Changing a nanobody against a FAS1 domain protein

The target is a FAS1 domain-containing protein from Scenedesmaceae.

Target sequence: MIMDAVAKDAATKAMLRLPLNVTAFVPTDTAFAKAAAKFGLGNDTSKLMANTCLLNALLKYHIMSPGMTQAKLATITSKNSMLVVSSTVNGATKTTAKVLKFKVEGNNIRVQGGATSATLGKIRNVVAGKGILHNVDHVLLPSANLTTLAQMTGCKVTL

Starting nanobody, numbered sequentially along the chain: QVQLVESGGGLVQAGGSLRLSCAASGRTLDNYVVGWFRQAPGKERDIVAAINLLLDSTYYADSVKGRFTISRDNAKNTVYLQMNSLKPEDTAVYYCNAQQITFGPKGRENSWGQGTQVTVSS

Here is the predicted structure of the unmutated complex.
């Protein structure tokens, strides 16, 4: 289920209304299990969830600004995600946002990451404060394998 | 599970300042939303300020804008609320709350501290 649309707790409701003007792509549990399998972890997502550095990088890759409905996503071809990676060029630090691409497919949107793409799930256009949430059927990955993802993000591979 | 301990409350004269701390243990807060709430006697617990530690965004209730500042120290795994120009109506028990940002519904789980009393005398 998309995060907290049905929250009953007053504190949770108040914090969900914070003015984060973002779009978040929320993988289904099945999508997350597929990603764990792709990384050689079987259907067990626990090792991936325990690596907070990698998890935070993936969380940022699924978030972009501003909040965009499906209809608005249909009007763009690309957008920077919140995942920013650093590199050194000629002794100077350079930061690069990892990009998500968008393609209209029938009555749906294909969200294309560097190594995977996903289609919006049935639960979409969910308003949370100023933000918009969409389920997606695959985890968006900027890289095809876990080692490259760790190197890209600067995280330690301890899986 | 993250455990939260508030500190820094006390008695202060109107116009004074206090800094509250919300120290976390058990897990790092780097993918949490942390909020400060306050509850005066006979009133509901209201949000005061919040910080999204993954995305580095902040929120302030209108009643505290310009007087209160929320901030973080990642090395100490601690979130602060700097309270300036305090008024008697700021008197309350202050609580911090931490909610983990995650892909699934487990982000609905949250943790509360025990609270710290702030009393502003005229």
């Amino acid at each position: 289920m998309i995060m907290d649309a049905v929250a009953k707790d007053a504190a949770t409701k108040a914090m969900l209304r914070l003015p984060l003007n973002v779009t978040a792509f929320v993988p289904t549990d099945t999508a997350f299990a597929k990603a764990a399998a792709k990384f050689g972890l079987g259907n067990d997502t626990s090792k991936l969830m325990a690596n907070t550095c990698l998890l935070n990088a993936l969380l940022k890759y699924h978030i972009m600004s501003p909040g965009m409905t499906q209809a608005k996503l249909a009007t763009i071809t690309s957008k920077n995600s919140m995942l920013v990676v650093s590199s050194t060029v000629n002794g100077a630090t350079k930061t690069t946002a990892k990009v998500l691409k968008f393609k209209v497919e029938g009555n749906n949107i294909r969200v294309q990451g560097g190594a995977t793409s996903a289609t919006l799930g049935k639960i979409r256009n969910v308003v949370a404060g100023k933000g918009i949430l969409h389920n997606v059927d695959h985890v968006l990955l900027p890289s095809a394998n876990l080692t490259t993802l760790a190197q890209m993000t600067g995280c330690k591979v301890t899986l | 599970q993250v455990q939260l301990v508030e500190s820094g409350g006390g008695l202060v004269q109107a116009g004074g300042s206090l800094r509250l701390s919300c120290a976390a243990s058990g897990r790092t807060l780097d993918n949490y939303v942390v909020g400060w709430f306050r509850q005066a006697p006979g009133k509901e617990r209201d949000i005061v300020a919040a910080i999204n530690l993954l995305l580095d965004s902040t929120y302030y209730a209108d009643s505290v804008k310009g007087r209160f500042t929320i901030s973080r120290d990642n090395a100490k795994n601690t979130v602060y609320l700097q309270m300036n120009s305090l008024k008697p109506e700021d008197t309350a028990v202050y609580y911090c709350n931490a909610q983990q940002i995650t892909f699934g519904p487990k982000g609905r789980e949250n943790s509360w501290g025990q609270g710290t009393q702030v009393t502003v005398s005229s």

All structures and binding outcomes here come from prediction, and none from measurement.

1. Q: How does changing G to F at position 107, in the binder's CDR3, affect the design? A: Predicted binding is essentially unchanged. Neither glycine nor phenylalanine makes a lasting target contact here, so the ring apparently finds nothing to bury itself against. The binder's N110 loses its hydrogen bond to target T12 at no evident cost. The starting design remains the running best.

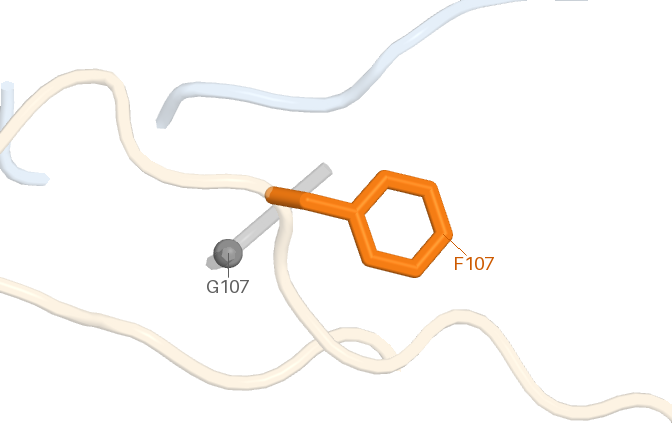
G to F at 107, with the old binder overlaid on the new pose and no target residue near enough to draw; close-ups show old side chains gray, new ones orange and target residues blue. Each close-up shows one of several predicted models, with close polar atoms joined by dashes; some don't hold up in repeat predictions, and the text doesn't count them.

2. Q: What follows from I to T at position 101 in CDR3? A: The mutant comes out behind in the prediction. Threonine rests against target L59, which isoleucine only grazed. However, the binder's D30 and N110 lose their hydrogen bonds to target N56 and T12, and its W112 leaves target A11. These scattered losses may outweigh the closer contact, so I101 stays.

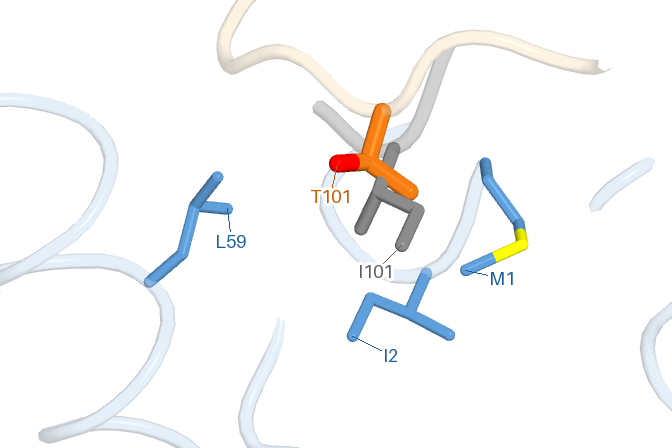
I to T at 101, with target M1, I2 and L59.

3. Q: What does L to W at position 54 in CDR2 do? A: Predicted binding is greatly reduced, and the mutant cannot be placed reliably on the target. Leucine lies against target N56, L59 and K60, all helical residues. That surface plausibly suits a medium-sized nonpolar side chain and cannot accommodate a broad indole ring. L54 is retained.

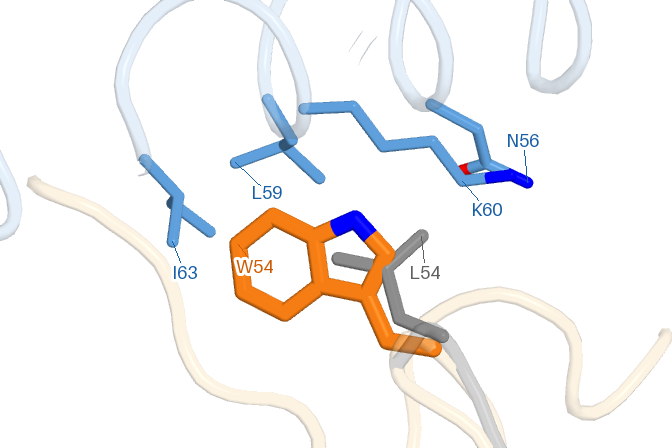
L to W at 54, overlaid on the earlier pose, with target N56, L59, K60 and I63.

4. Q: How does a mutant fare with D to E at position 30 in CDR1, plus F to L at 103 and N to V at 110 in CDR3? A: It falls behind in the prediction. Glutamate keeps the hydrogen bond to target N56 and adds packing there. F103 occupies a largely nonpolar pocket formed by target P27, F32, L55, L58, L59 and H62, and leucine reaches all but L55. Valine's side chain cannot replace asparagine's hydrogen bond to target T12. No single change can be blamed, and none is kept.

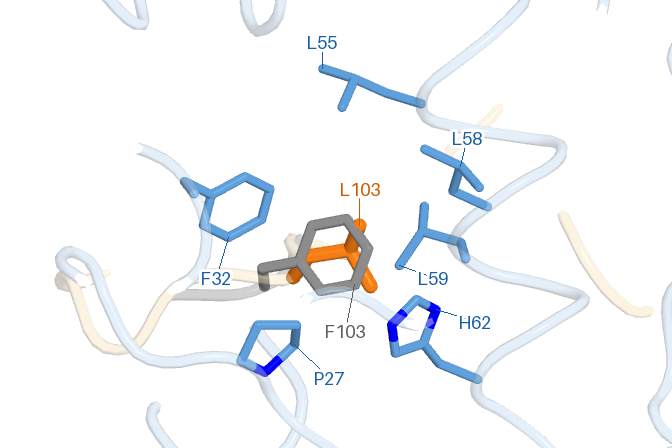
F to L at 103, with target P27, F32, L55, L58, L59 and H62.

5. Q: What happens with V to W at position 34 in CDR1? A: Predicted binding is reduced. Valine brushes target M15, whereas tryptophan makes no stable contact and the binder shifts. The binder's F37 loses target M15, W112 loses A11, and N110 loses its bond to T12. The bulk probably disturbs how neighbouring residues sit on the target. The running best stands.

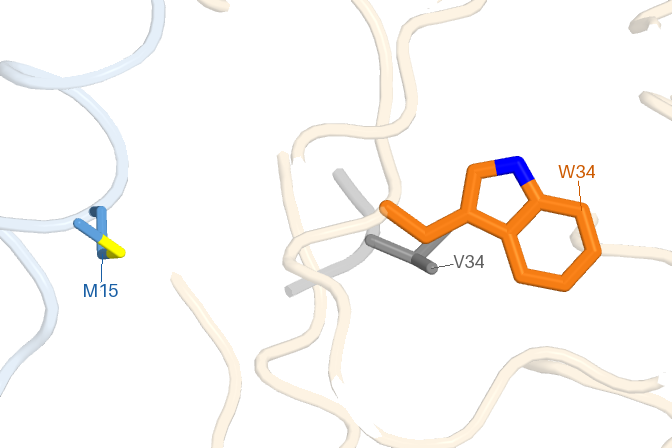
V to W at 34, with target M15.

6. Q: What is the effect of R to N at position 108 in CDR3? A: This mutant trails the running best in the prediction. Arginine lies along target D4 and forms a salt bridge with it. The shorter, neutral asparagine holds no lasting contact, and the pose moves. Reach and positive charge may both matter, and R108 stays.

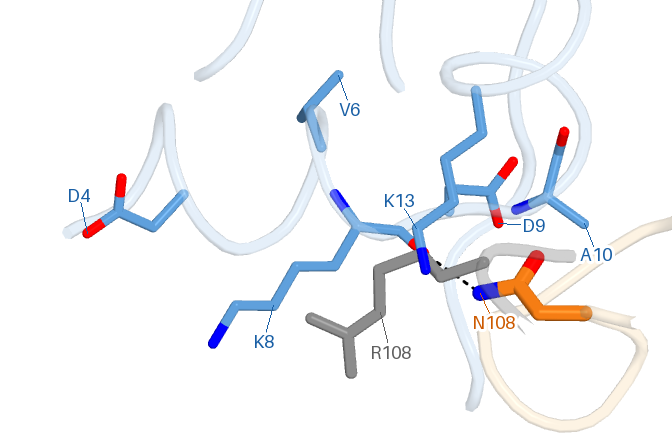
R to N at 108, with target D4, V6, K8, D9, A10 and K13.

7. Q: What comes of D to S at position 30 and V to T at 34 in CDR1, together with S to V at 57 in CDR2? A: Predicted binding is improved. Serine preserves the hydrogen bond to target N56, and threonine skims target M15 as valine did. V57 settles against the target's loop residues P19 and L20, where serine only brushed L20. That nonpolar contact is a plausible contributor, though the changes are not tested separately. All three enter the new running best.

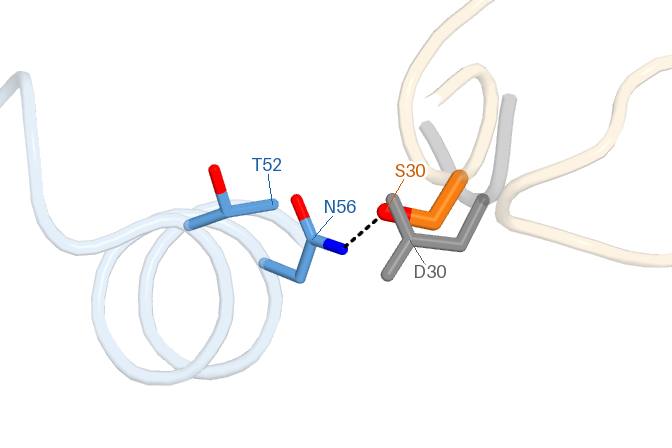
D to S at 30, with target T52 and N56.

8. Q: Where does T to N at position 102 in CDR3 leave the design? A: It comes out far behind in the prediction. Threonine lightly touches target I2, and asparagine lightly touches I2 and M49. The binder's N97 also loses contact with target M15. These small differences do not explain so large a drop. The change is discarded.

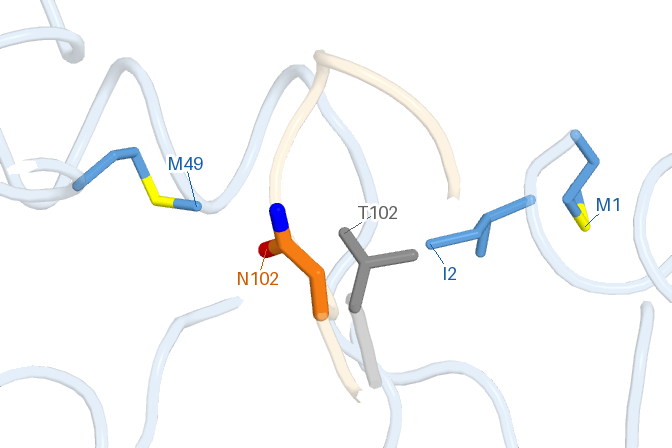
T to N at 102, with target M1, I2 and M49.

9. Q: What results from L to Q at position 54 in CDR2, with I to P at 101 and F to V at 103 in CDR3? A: Predicted binding is sharply reduced, with no dependable pose. In the running best, all three original residues meet target L59, and F103 also fills the pocket by target P27 and F32. Glutamine adds polarity, proline restricts the backbone and valine removes bulk. Any of these could be responsible, and none is carried forward.

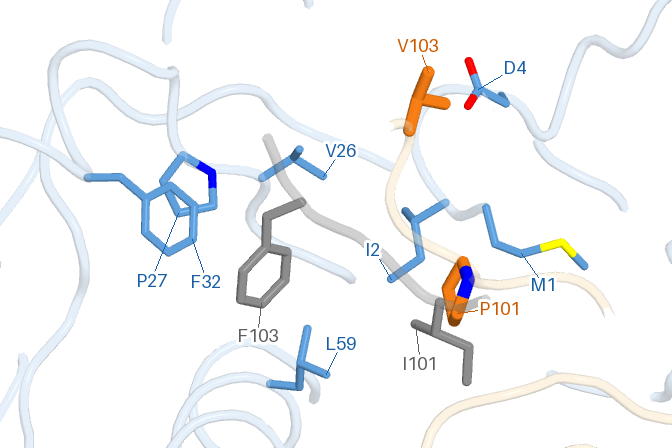
F to V at 103 and I to P at 101, overlaid on the earlier pose, with target M1, I2, D4, V26, P27, F32 and L59.

10. Q: How does T to S at position 34 in CDR1 turn out? A: The mutant comes out ahead in the prediction. Both residues only graze target M15, and the binder's I47 loses a contact with M15, so the contacts do not explain the gain. Together with the tryptophan result, it suggests that a small side chain fits best here. S34 joins the running best.

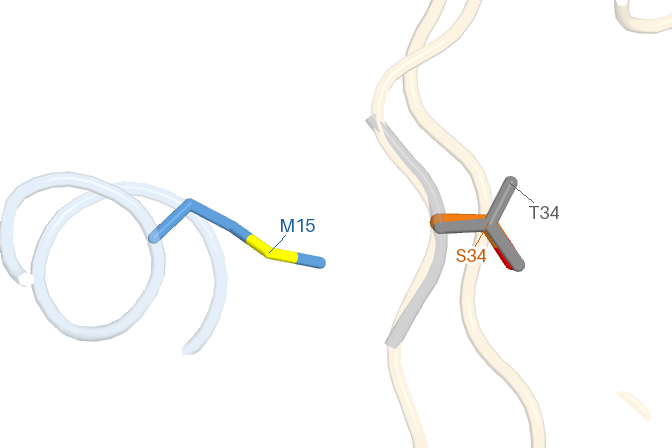
T to S at 34, with target M15.

11. Q: What about L to V at position 55 in CDR2? A: Predicted binding is heavily reduced, and the placement becomes uncertain. The binder's leucine nestles against target I63 and M82, both nonpolar loop residues. Valine is also nonpolar, but it is shorter and branches nearer the backbone, so it probably cannot span this patch. Leucine stays.

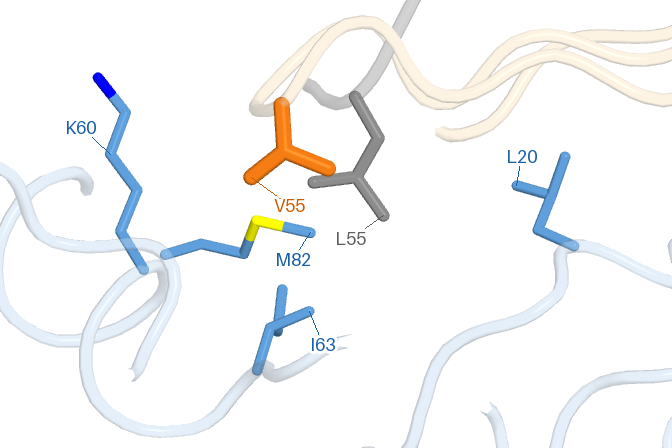
L to V at 55, with target L20, K60, I63 and M82.

12. Q: How does the design respond to V to I at position 57 in CDR2, plus T to K at 102 and R to P at 108 in CDR3? A: The prediction puts it far behind. Isoleucine keeps target L20 but loses P19. In the running best, T102 forms backbone hydrogen bonds with target M1 and I2, whereas lysine merely brushes these and L59. Proline trades arginine's hydrogen bond to target T12 for contact with A5. The binder's Y59 also leaves target R17. The losses cannot be ranked, and all three changes are dropped.

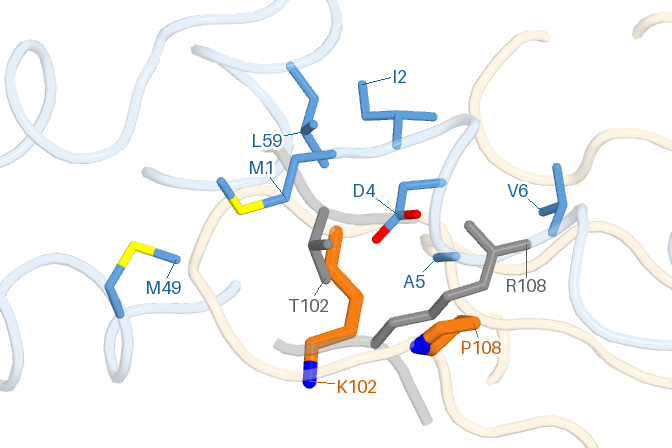
R to P at 108 and T to K at 102, with target M1, I2, D4, A5, V6, M49 and L59.

13. Q: What does L to D at position 54 in CDR2 bring? A: Predicted binding is greatly reduced, and no trustworthy pose emerges. Aspartate might pair with target K60 in principle, but it puts a charge where leucine covered target N56, L59 and K60. With the tryptophan and glutamine mutants also behind, this site appears to need both leucine's size and its nonpolar character. L54 remains.

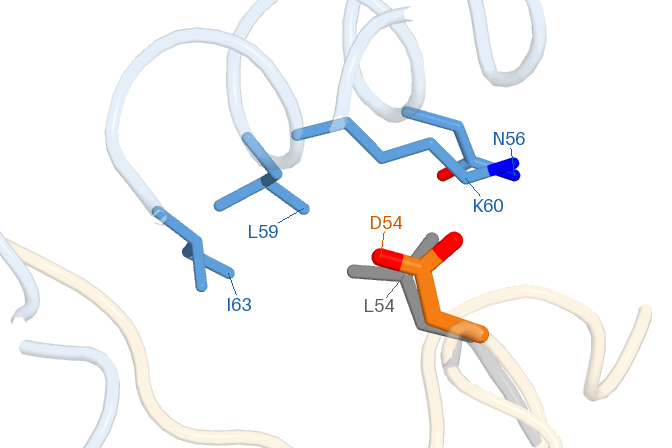
L to D at 54, overlaid on the earlier pose, with target N56, L59, K60 and I63.

14. Q: What follows from F to I at position 103 in CDR3? A: The mutant lands far behind in the prediction. Isoleucine still meets target P27, F32, L58, L59 and H62 but misses L55. The binder's N31 gains contact with target L59, while Q99 loses its hydrogen bond to target T12. A flat ring probably fills the pocket better, consistent with the mutants carrying leucine or valine here. F103 is kept.

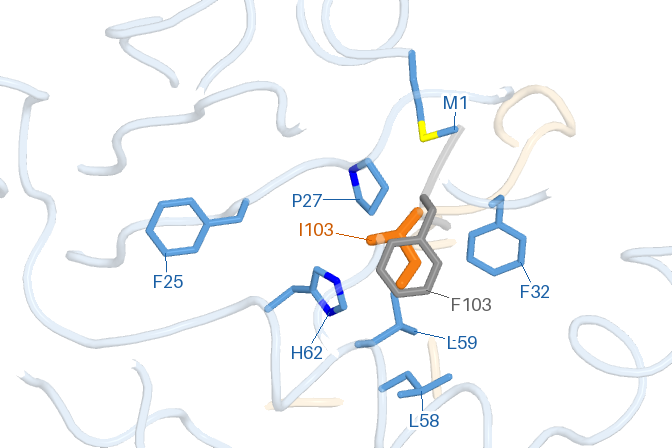
F to I at 103, with target M1, F25, P27, F32, L58, L59 and H62.

15. Q: What is the effect of T to P at position 102 in CDR3? A: Predicted binding is improved. The backbone hydrogen bonds to target M1 and I2 give way to proline resting on target D4 and A5. The binder's N52 gains contact with target L20, P105 meets target F32, and Q99 bonds to the backbone of target A11. Proline may hold the loop in a favourable shape that asparagine and lysine would not enforce. This becomes the running best.

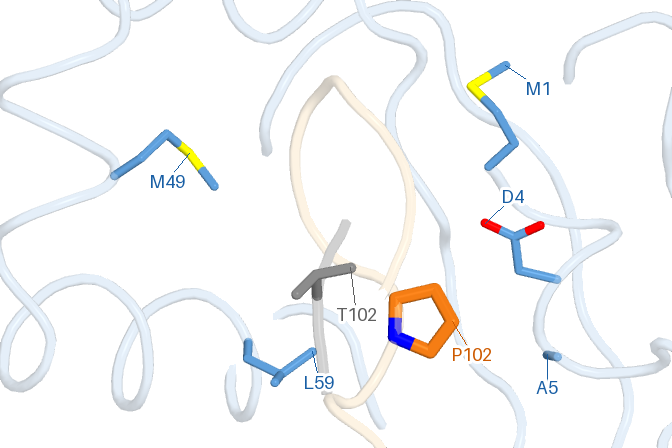
T to P at 102, with target M1, D4, A5, M49 and L59.

Mutant 15 is the best design overall, far ahead of the start in the prediction and with a confidently modelled interface. It carries D to S at 30, V to S at 34, S to V at 57 and T to P at 102.

Final sequence: QVQLVESGGGLVQAGGSLRLSCAASGRTLSNYVSGWFRQAPGKERDIVAAINLLLDVTYYADSVKGRFTISRDNAKNTVYLQMNSLKPEDTAVYYCNAQQIPFGPKGRENSWGQGTQVTVSS

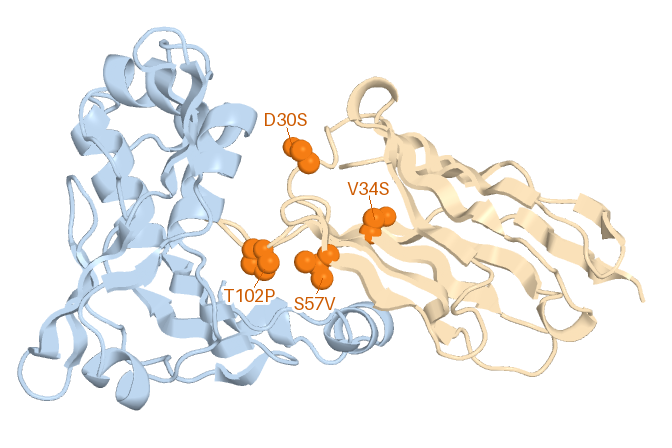
The final complex, with the target pale blue, the binder pale orange and side chains that differ from the start as orange spheres.

For this target, the predictions favor an aromatic ring at binder position 103, in the pocket around target F32 and L59, and leucines at 54 and 55, against target L59 and K60 and against I63 and M82 respectively. Around this core they favor isoleucine at 101, proline at 102, a small serine at 34 and a long, basic arginine at 108, near target D4 and T12. Serine at 30, bonding to target N56, and valine at 57, on target P19 and L20, are supported only as part of a combined change. The predictions argue against bulk at 34 or 54, negative charge at 54, smaller side chains at 55 or 103, threonine at 101 and asparagine at 102 or 108.